Designing an antibody Fv against tubulin-specific chaperone A

The target is tubulin-specific chaperone A from Mucoromycota, a small helical protein of the tubulin folding pathway.

Target sequence: MSLRDLKIKTGVVVRLSKEEKSYHKEVEDQEKRIEKLAANGADSAVLNKEKEVLEESQRMIPDVQKRLKGAYEELRNLVNQKNPSWIGTKELTEAEKTLENVGSEIGAQNQK

The site lies along helices, where many charged side chains are interspersed with hydrophobic ones. The binder is an antibody Fv, made of heavy and light variable domains.

Starting design: VH: QITLKESGPTLVKPTQTLTLTCTFSGFSSSTDEFDDSWIRQPPGKALEWLASIFYNGRKYYNPSLKSRLTVTKDTSKNQVVLTMTNMDPVDTATYYCARIDQYYEAYWGQGTLVTVSS VL: DIQMTQSPSSLSTSVGDRVTITCRASQDIDDDFAWYQQKPGKAPKLLIYDADNLASGVASRFSGSGSGTDFTFTISSLQPEDVATYFCQQDDKKQQTFGQGTKLEIK

The predicted pose of the binder on its target:
């Protein structure tokens, strides 16, 4: 396991965390759009198409959450090996910070 | 060895539809790990993003061109296809495909020049 | 739409000099930001992703900094092989915008 591998696996966790948040935002925005269209009297064909877009976004959330959990666990296991050649490196510091930040997000998801 | 190859016509007439194919070689057999994009560059000008198709099938389009663009992915053929309708001389550019894997490794094709002319 | 304003548009300097290029986003894009190098007749090459992370295989004389709206690209000591056009890119909200580019030449 190299320092480059540590940096790459940290980046995967960061990217998946950003993507997961992005899908939650998409769902929220699409829900608001549907509410506005319904309040303005949109017909059922329009509403049904918008609900299909909502369902697509909703399906992305469990998939990205599963990928994020797996990537998080892989990074955590790597850091927990306590490789002495990584001590004091930027890569290890960023990995530990990422685990701390994302760990609280995963914990919040499990409470839902 | 890893390669991306753009293929399609190099000359199209105004109003015609352009179809470009990007073929990927040398990547691992796991096909659901890549984000793929089409970017063009008019001669001597800036890069312009056209469309992306993400590893999970989500598609995103340049809003100013969205009505003219379609991107699809065929994982069994290792191909991503861009269709752009109603071509105009201002669309003359080098068209690139690009891929980013889940490890932030970036790969670009050589590009293909598409000229739109009578 | 997010616009990227890159400066300078061209720069001519000497081998060994420090080079600085800036890019400004029209709105806050956090660190969803990259720098690319493009040599004549070649595809772009990713140098820096997420504003300050050096891409694989890229020389350590290249660096990036910034977040939000103001981003800086630096070559610590210019080498002859660094003659190229440099582009900034944002990819916030899964849409991409490129700067107009900076053409870098050696005197």
């Amino acid at each position: 396991m190299s320092l480059r591998d540590l940096k790459i696996k940290t980046g995967v966790v960061v990217r998946l965390s950003k993507e997961e948040k992005s899908y939650h935002k998409e769902v929220e925005d699409q829900e608001k759009r549907i509410e506005k269209l319904a309040a303005n009297g949109a017909d059922s064909a329009v509403l049904n198409k918008e609900k299909e877009v909502l369902e697509e976004s909703q399906r992305m959330i469990p998939d990205v959450q599963k990928r994020l959990k797996g990537a998080y666990e892989e990074l955590r296991n790597l850091v927990n090996q306590k490789n002495p050649s990584w001590i004091g490196t930027k890569e290890l510091t960023e990995a530990e910070k990422t685990l701390e930040n994302v760990g609280s997000e995963i914990g919040a998801q499990n409470q839902k | 060895q890893i390669t991306l190859k753009e293929s399609g016509p190099t000359l199209v007439k105004p109003t015609q539809t352009l179809t470009l194919t990007c073929t990927f070689s040398g990547f691992s057999s796991s096909t659901d790990e890549f984000d793929d994009s089409w970017i063009r560059q008019p001669p001597g000008k800036a890069l312009e993003w056209l469309a992306s198709i993400f590893y999970n099938g989500r598609k995103y389009y340049n809003p100013s061109l969205k009505s003219r663009l379609t991107v699809t992915k065929d994982t069994s053929k290792n191909q991503v296809v861009l269709t752009m309708t109603n071509m105009d001389p201002v669309d003359t550019a080098t068209y690139y495909c690009a891929r980013i894997d889940q490890y932030y490794e970036a790969y670009w094709g050589q590009g293909t020049l598409v000229t739109v002319s009578s | 739409d997010i616009q990227m304003t890159q400066s300078p548009s061209s720069l001519s300097t000497s081998v060994g000099d420090r080079v600085t290029i800036t890019c400004r986003a029209s709105q806050d894009i956090d660190d969803d930001f990259a720098w690319y190098q493009q040599k004549p007749g070649k595809a772009p090459k990713l140098l820096i992703y997420d504003a300050d992370n050096l891409a694989s295989g890229v020389a350590s004389r290249f660096s990036g900094s910034g977040s939000g709206t103001d981003f800086t690209f630096t070559i610590s000591s210019l080498q002859p092989e660094d003659v190229a056009t440099y582009f900034c890119q944002q990819d916030d909200k899964k849409q991409q915008t490129f700067g107009q580019g900076t053409k870098l030449e050696i005197k």

Binder residues carry the prefix H: or L:, and target residues have none. Numbering runs sequentially along each chain and follows no antibody scheme. All structures and outcomes here are computed predictions, untested by experiment.

At the start, CDR-H2 meets Glu19, Tyr23, Glu26, Glu56, Met60 and Arg67, while CDR-H3 rests against Ile8, Val12 and Arg15. The light chain forms salt bridges with Lys18 and Glu26. Each trial mutates the running best, initially this design, and is compared with it.

1. Do L:Asp32→Ser and L:Lys94→Phe make this a weaker binder? No, it is predicted to be stronger, and both are kept. In CDR-L1, L:Ser32 holds Lys18 by a hydrogen bond in place of a salt bridge. In CDR-L3, the lysine's polar links to Ser22 and Glu26 give way to a ring lying against Glu19, Ser22, Tyr23 and Glu26. Even charged residues have carbon stems that a ring can cover, which may explain the gain. However, the pose shifts and salt bridges rearrange, so neither mutation can take sole credit here.

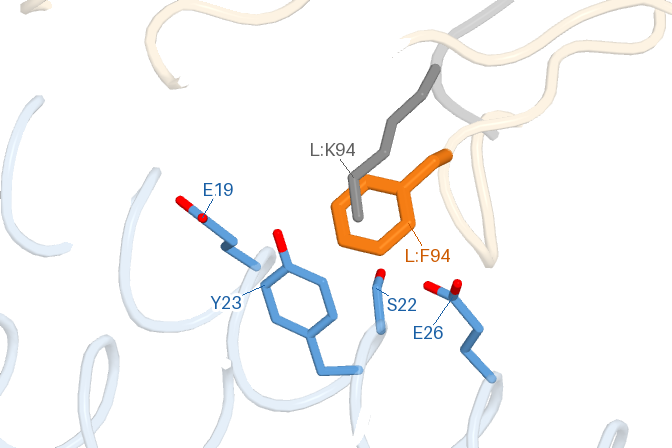
L:Lys94→Phe beside Glu19, Ser22, Tyr23 and Glu26, with the old side chain gray, the new one orange and target residues blue. Only one of the repeated predictions is pictured each time, with dashes for its possible hydrogen bonds; only those that persist from model to model count as bonds in the text.

2. Is L:Asp52→Thr with L:Phe94→Ser a neutral change for binding? No, it is predicted to be detrimental, and the pair is dropped. L:Thr52 loses the aspartate's salt bridge to Lys97, and the small L:Ser94 only grazes Ser22 and Glu26. The pose moves again. Losing either the ring's broad contact or the charge pair could contribute.

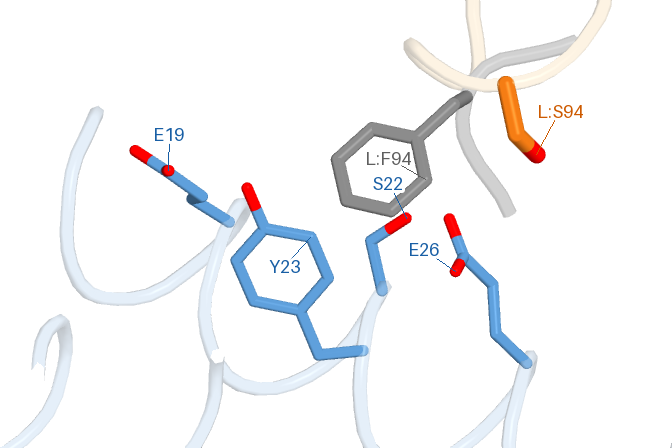
L:Phe94→Ser beside Glu19, Ser22, Tyr23 and Glu26.

3. Is binding preserved, improved or reduced following L:Asp91→Thr? Improved, in the prediction, and this becomes the running best. The threonine gives up a salt bridge to Lys18 and makes no lasting target contact, while L:Asp31 pairs with that lysine instead. With other aspartates nearby, removing this one may relieve crowding of negative charge.

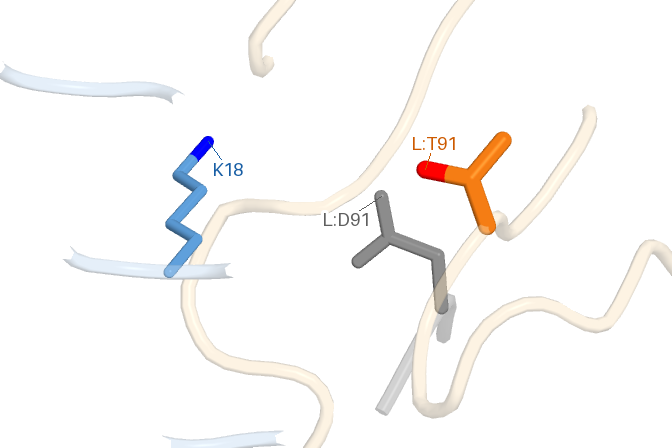
L:Asp91→Thr near Lys18.

4. If the running best acquires H:Tyr60→Arg, H:Tyr103→Val and L:Lys93→Leu, which way does binding move? Probably nowhere: the prediction stays about flat, and none is kept. H:Arg60 replaces the tyrosine's hydrogen bond and packing at Glu26 with a salt bridge, and H:Val103 still touches Ile8. L:Leu93 loses the salt bridge to Asp29 but lies against Lys25 and Glu26. These exchanges may roughly balance.

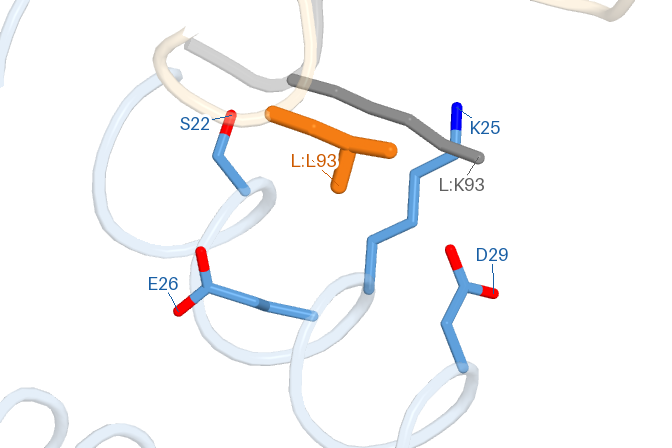
L:Lys93→Leu among Ser22, Lys25, Glu26 and Asp29.

5. Do H:Tyr104→Arg and L:Asp50→Glu weaken the binder? No, predicted binding is about unchanged, and the running best stands. H:Arg104 trades the tyrosine's contact with Arg15 for contact with Gly11 and a salt bridge to the target's Glu94, but approaches the positive Lys7. L:Glu50 touches Lys18 without the former salt bridge and sits near the negative Glu94. Repulsion plausibly offsets the new attraction.

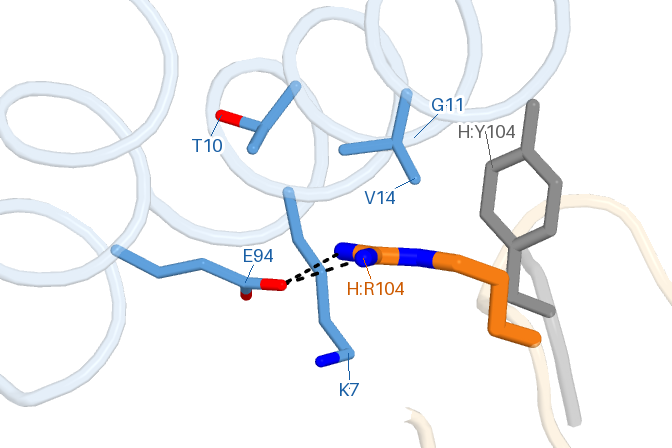
H:Tyr104→Arg near Lys7, Gly11 and Glu94, with the old binder overlaid on the new pose.

6. Is H:Tyr103→Ala neutral as far as binding goes? Yes, it is computed to be about neutral, and it is not adopted. Alanine touches Ile8 as the tyrosine does, suggesting that this CDR-H3 contact has little need of a large ring.

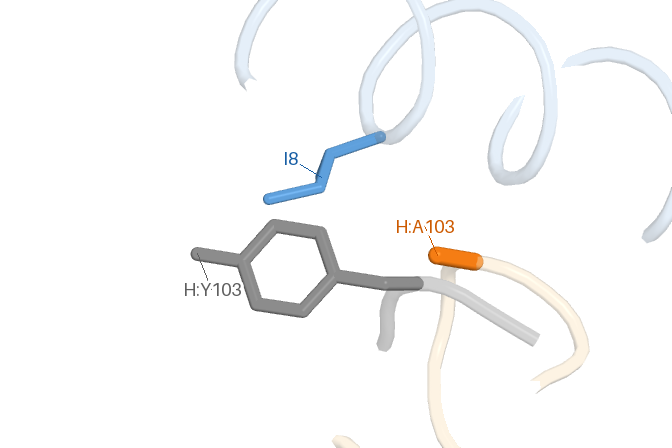
H:Tyr103→Ala beside Ile8, with the old binder overlaid on the new pose.

7. Does L:Gln95→Thr leave binding preserved, improved or reduced? Preserved, as modelled, and the glutamine stays. Neither side chain makes a sustained target contact, so this part of CDR-L3 appears to have little at stake in the swap.

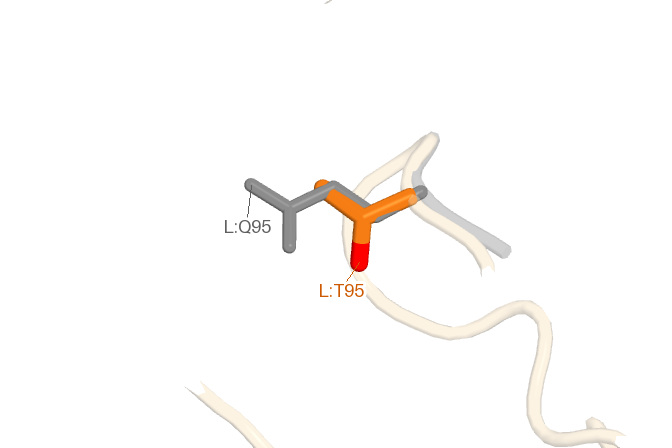
L:Gln95→Thr, with no target residue close enough to draw.

8. Suppose the running best acquires L:Phe94→Tyr: where does binding go? Far downward, by prediction, so phenylalanine remains. Tyrosine only skims Glu19, Ser22 and Tyr23, where phenylalanine sits closely, and H:Tyr60 loses its hold on Glu26. The sole chemical difference is a hydroxyl. It probably lacks room or a suitable partner here, displacing the ring and disturbing the heavy chain's contact.

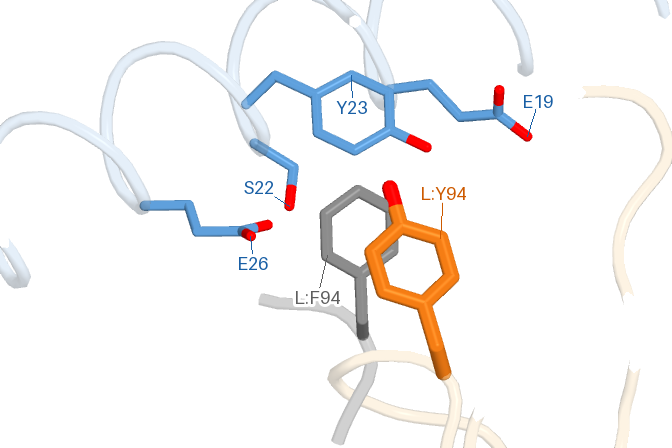
L:Phe94→Tyr beside Glu19, Ser22, Tyr23 and Glu26.

9. Do H:Ser29→Leu, H:Gln102→Phe and L:Asp31→Asn make a weaker binder? No, a stronger one is predicted, and all three are carried forward. Where glutamine merely brushes Val12, H:Phe102 covers Val12, Arg15 and Leu16. L:Asn31 keeps Lys18 through a hydrogen bond instead of a salt bridge, and neither H:Ser29 nor H:Leu29 steadily touches the target. The added hydrophobic packing is the likeliest cause, though it is not isolated.

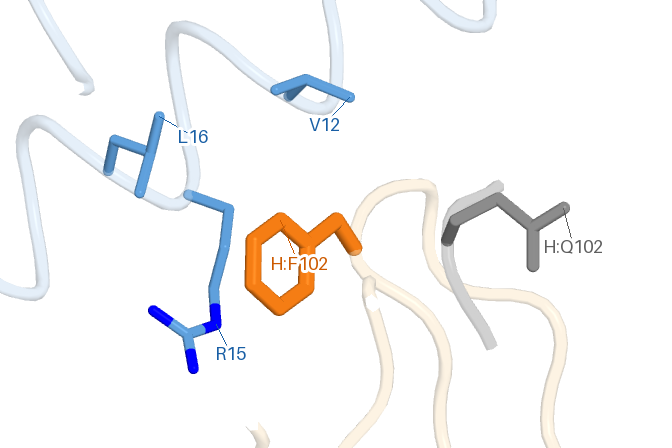
H:Gln102→Phe beside Val12, Arg15 and Leu16, with the old binder overlaid on the new pose.

10. Is H:Phe102→Glu with L:Asp50→Gln a neutral change? No, it harms predicted binding and is discarded. H:Glu102 scarcely reaches Val12 and Arg15, leaves Leu16, and forms no salt bridge despite the nearby arginine. L:Gln50 exchanges the salt bridge to Lys18 for packing and a backbone hydrogen bond at Gly11. Either the lost ring or the lost charge pair could be responsible.

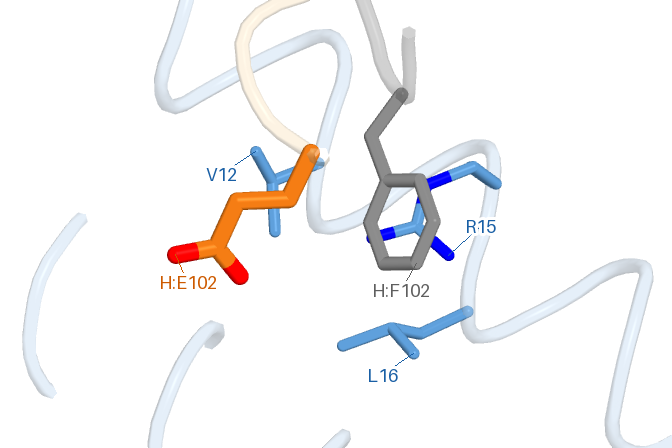
H:Phe102→Glu beside Val12, Arg15 and Leu16.

11. Is binding preserved, improved or reduced after H:Phe102→Leu, L:Asn31→Ile and L:Asp92→Trp? Reduced, according to the prediction, and none is kept. H:Leu102 is hydrophobic but makes only glancing contact with Val12 and Arg15. L:Ile31 loses the hydrogen bond to Lys18, and L:Trp92 loses the aspartate's links to Ser22 and Lys25. Every changed position gives up contact, so the cost cannot be assigned to one.

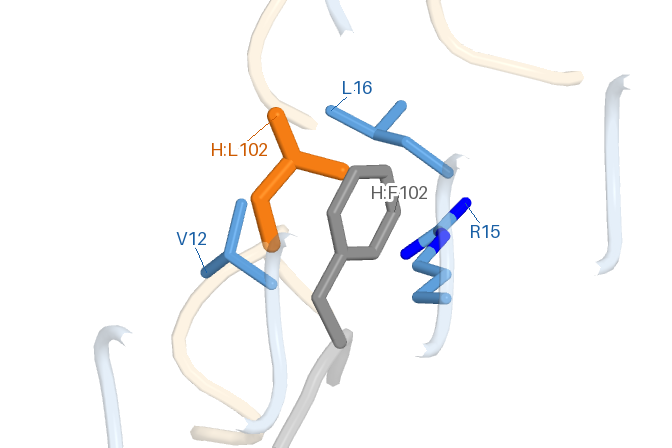
H:Phe102→Leu beside Val12, Arg15 and Leu16.

12. If H:Asp35→Glu, L:Ser32→Asp and L:Asp92→Tyr enter the running best, which way does binding move? It is expected to stay about level, and they are not adopted. H:Glu35 retains the salt bridge to Arg15, and L:Asp32 turns the hydrogen bond to Lys18 back into a salt bridge. L:Tyr92 still leans on Lys25 but loses the charge pairing and the backbone hydrogen bond to Ser22. New packing elsewhere, including H:Phe102 against Glu19, may compensate.

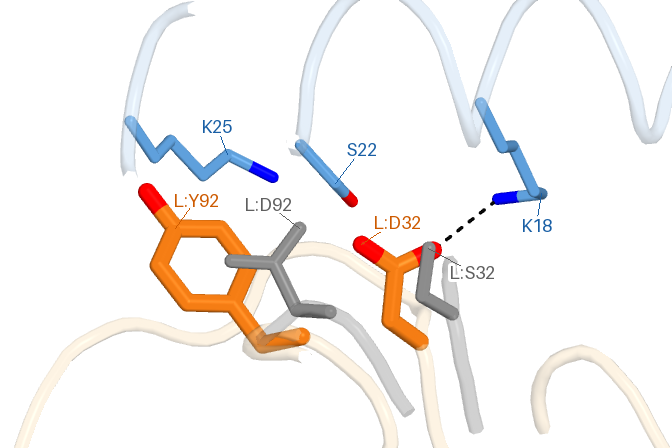
L:Asp92→Tyr and L:Ser32→Asp near Lys18, Ser22 and Lys25.

13. Do H:Tyr55→Glu and L:Phe94→Lys make this a weaker binder? Yes, far weaker in the prediction, and both are rejected. H:Tyr55 hydrogen bonds to Glu19 and rests against it and Arg67, whereas glutamate makes no stable contact. L:Lys94 touches Glu26 and pairs with Asp29 but leaves Glu19, Ser22 and Tyr23, and the pose shifts. New salt bridges apparently cannot replace what these rings provide.

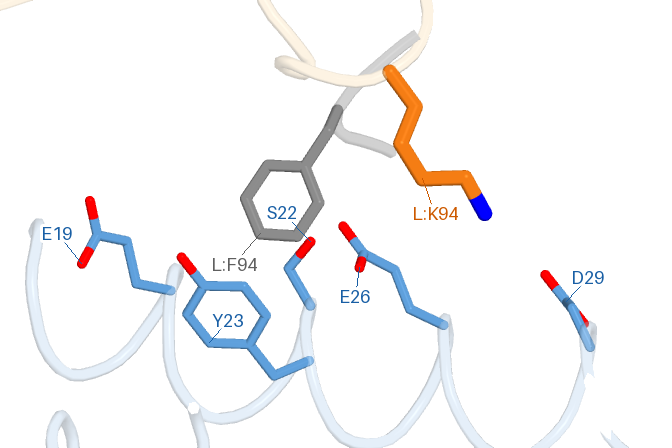
L:Phe94→Lys among Glu19, Ser22, Tyr23, Glu26 and Asp29.

14. Is H:Tyr55→Lys neutral for binding? No, it is computed to be detrimental, and tyrosine stays. Lysine could in principle pair with Glu19, yet it finds no steady partner, and L:Phe94 also loses contact with Glu19. Since neither charge engages the target from this position, the tyrosine's shape and hydroxyl probably matter more.

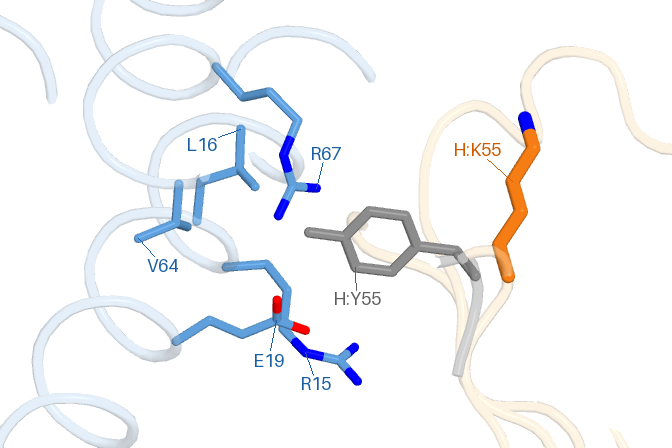
H:Tyr55→Lys near Arg15, Leu16, Glu19, Val64 and Arg67.

15. Is binding preserved, improved or reduced following H:Phe54→Gly? Reduced, as modelled, so the running best is unchanged. The ring only brushes Arg15, and losing that hardly explains the result. With glycine, however, H:Tyr60 switches from Glu26 to Tyr23, and L:Asp92 no longer packs against Lys25. The phenylalanine may help hold CDR-H2 in shape.

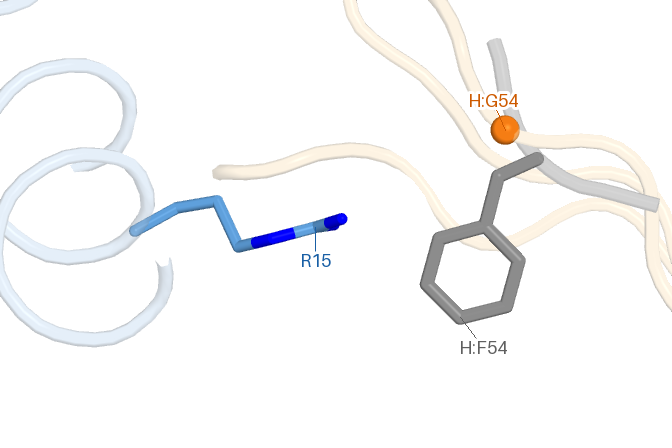
H:Phe54→Gly near Arg15.

16. Suppose the running best takes H:Phe54→Asp and L:Asp30→Tyr: where does binding go? Steeply downward, by prediction, and neither is kept. H:Asp54 hydrogen bonds to Tyr23 but brings negative charge close to Glu19. H:Asn56 loses its bond to Tyr23, and H:Tyr60 again leaves Glu26. L:Tyr30 loses only a faint contact with Lys21. Repulsion added to a disturbed CDR-H2 is a plausible cause, though the light-chain mutation may contribute.

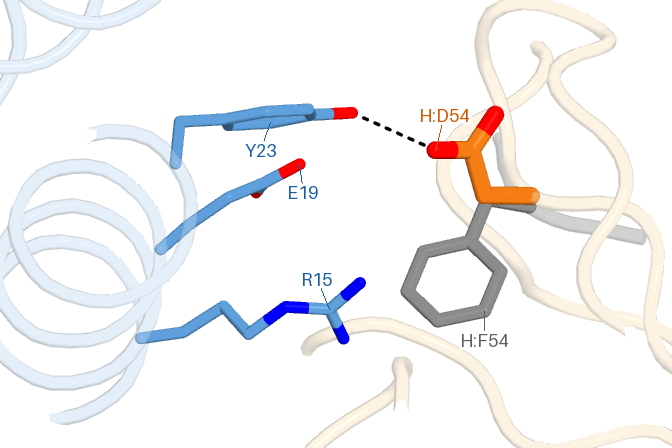
H:Phe54→Asp near Arg15, Glu19 and Tyr23.

17. Does L:Tyr49→Asp weaken the binder? No, predicted binding is essentially unchanged, and the mutation is left out. This framework tyrosine just reaches Lys7, and aspartate forms no lasting contact despite its complementary charge. Little seems to be lost or gained.

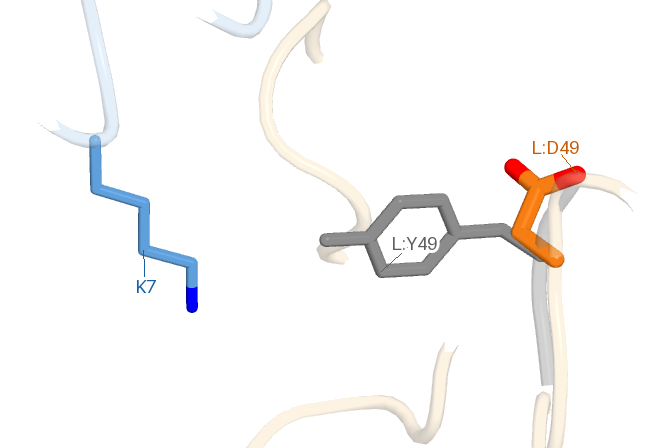
L:Tyr49→Asp near Lys7.

18. Is L:Phe94→Lys on its own a neutral change? No, it is predicted to be strongly detrimental, and phenylalanine is retained. The ring's contact with Glu19, Ser22, Tyr23 and Glu26 shrinks to a light touch on Glu26. H:Tyr60 also releases Glu26, and L:Asn31 loses its bond to Lys18. This reversal isolates the position and supports the inference that the ring drives the gain in trial 1.

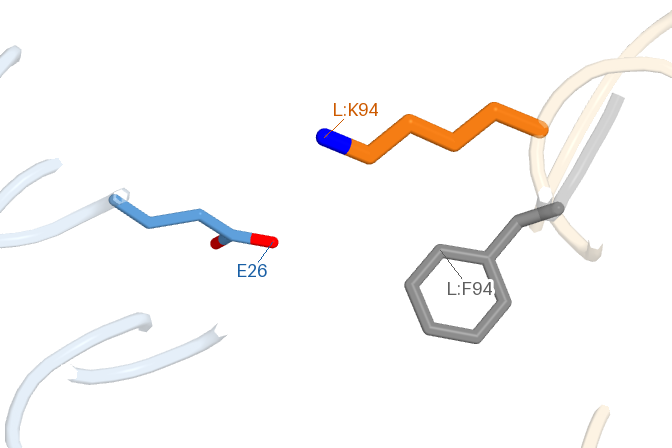
L:Phe94→Lys beside Glu26, with the old binder overlaid on the new pose.

The overall best is the design from trial 9, predicted to bind far better than the start, with a confidently modelled interface. It carries H:Ser29→Leu, H:Gln102→Phe, L:Asp31→Asn, L:Asp32→Ser, L:Asp91→Thr and L:Lys94→Phe.

Final design: VH: QITLKESGPTLVKPTQTLTLTCTFSGFSLSTDEFDDSWIRQPPGKALEWLASIFYNGRKYYNPSLKSRLTVTKDTSKNQVVLTMTNMDPVDTATYYCARIDFYYEAYWGQGTLVTVSS VL: DIQMTQSPSSLSTSVGDRVTITCRASQDIDNSFAWYQQKPGKAPKLLIYDADNLASGVASRFSGSGSGTDFTFTISSLQPEDVATYFCQQTDKFQQTFGQGTKLEIK

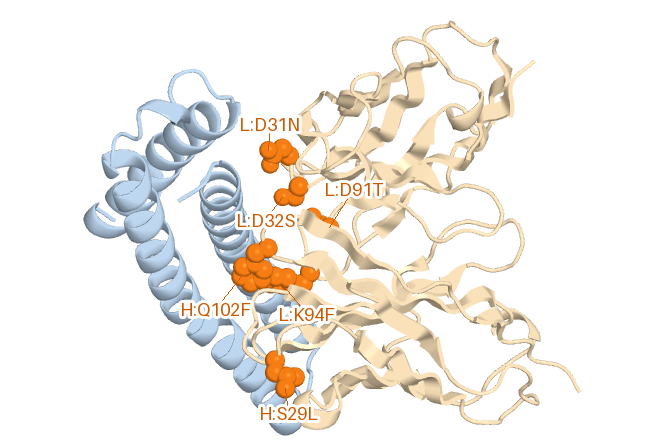
The whole final complex, with the target pale blue, the binder pale orange and side chains that differ from the start as orange spheres.

On this highly charged target, the predictions favor well-fitted aromatic rings surrounded by polar partners. The clearest case is L:Phe94 against Glu19, Ser22, Tyr23 and Glu26, where even tyrosine is a poor substitute. They also favor H:Tyr55 at Glu19 and Arg67, and H:Phe54, probably as support for its loop. H:Phe102 covers Val12, Arg15 and Leu16 better than glutamine, glutamate or leucine, although it is only ever changed alongside other residues.

Around these rings, the favored design meets Arg15 with acidic H:Asp35, Glu26 with H:Arg58 and H:Tyr60, and Lys25 with L:Asp92. Lys18 is held by acidic L:Asp50 and neutral L:Asn31 and L:Ser32, with L:Thr91 preferred to a further aspartate. H:Tyr103, L:Tyr49 and L:Gln95 tolerate the substitutions tried. The predictions argue against replacing the central rings with small or charged side chains, placing an acid beside Glu19, or assuming that a nearby opposite charge will yield a useful salt bridge.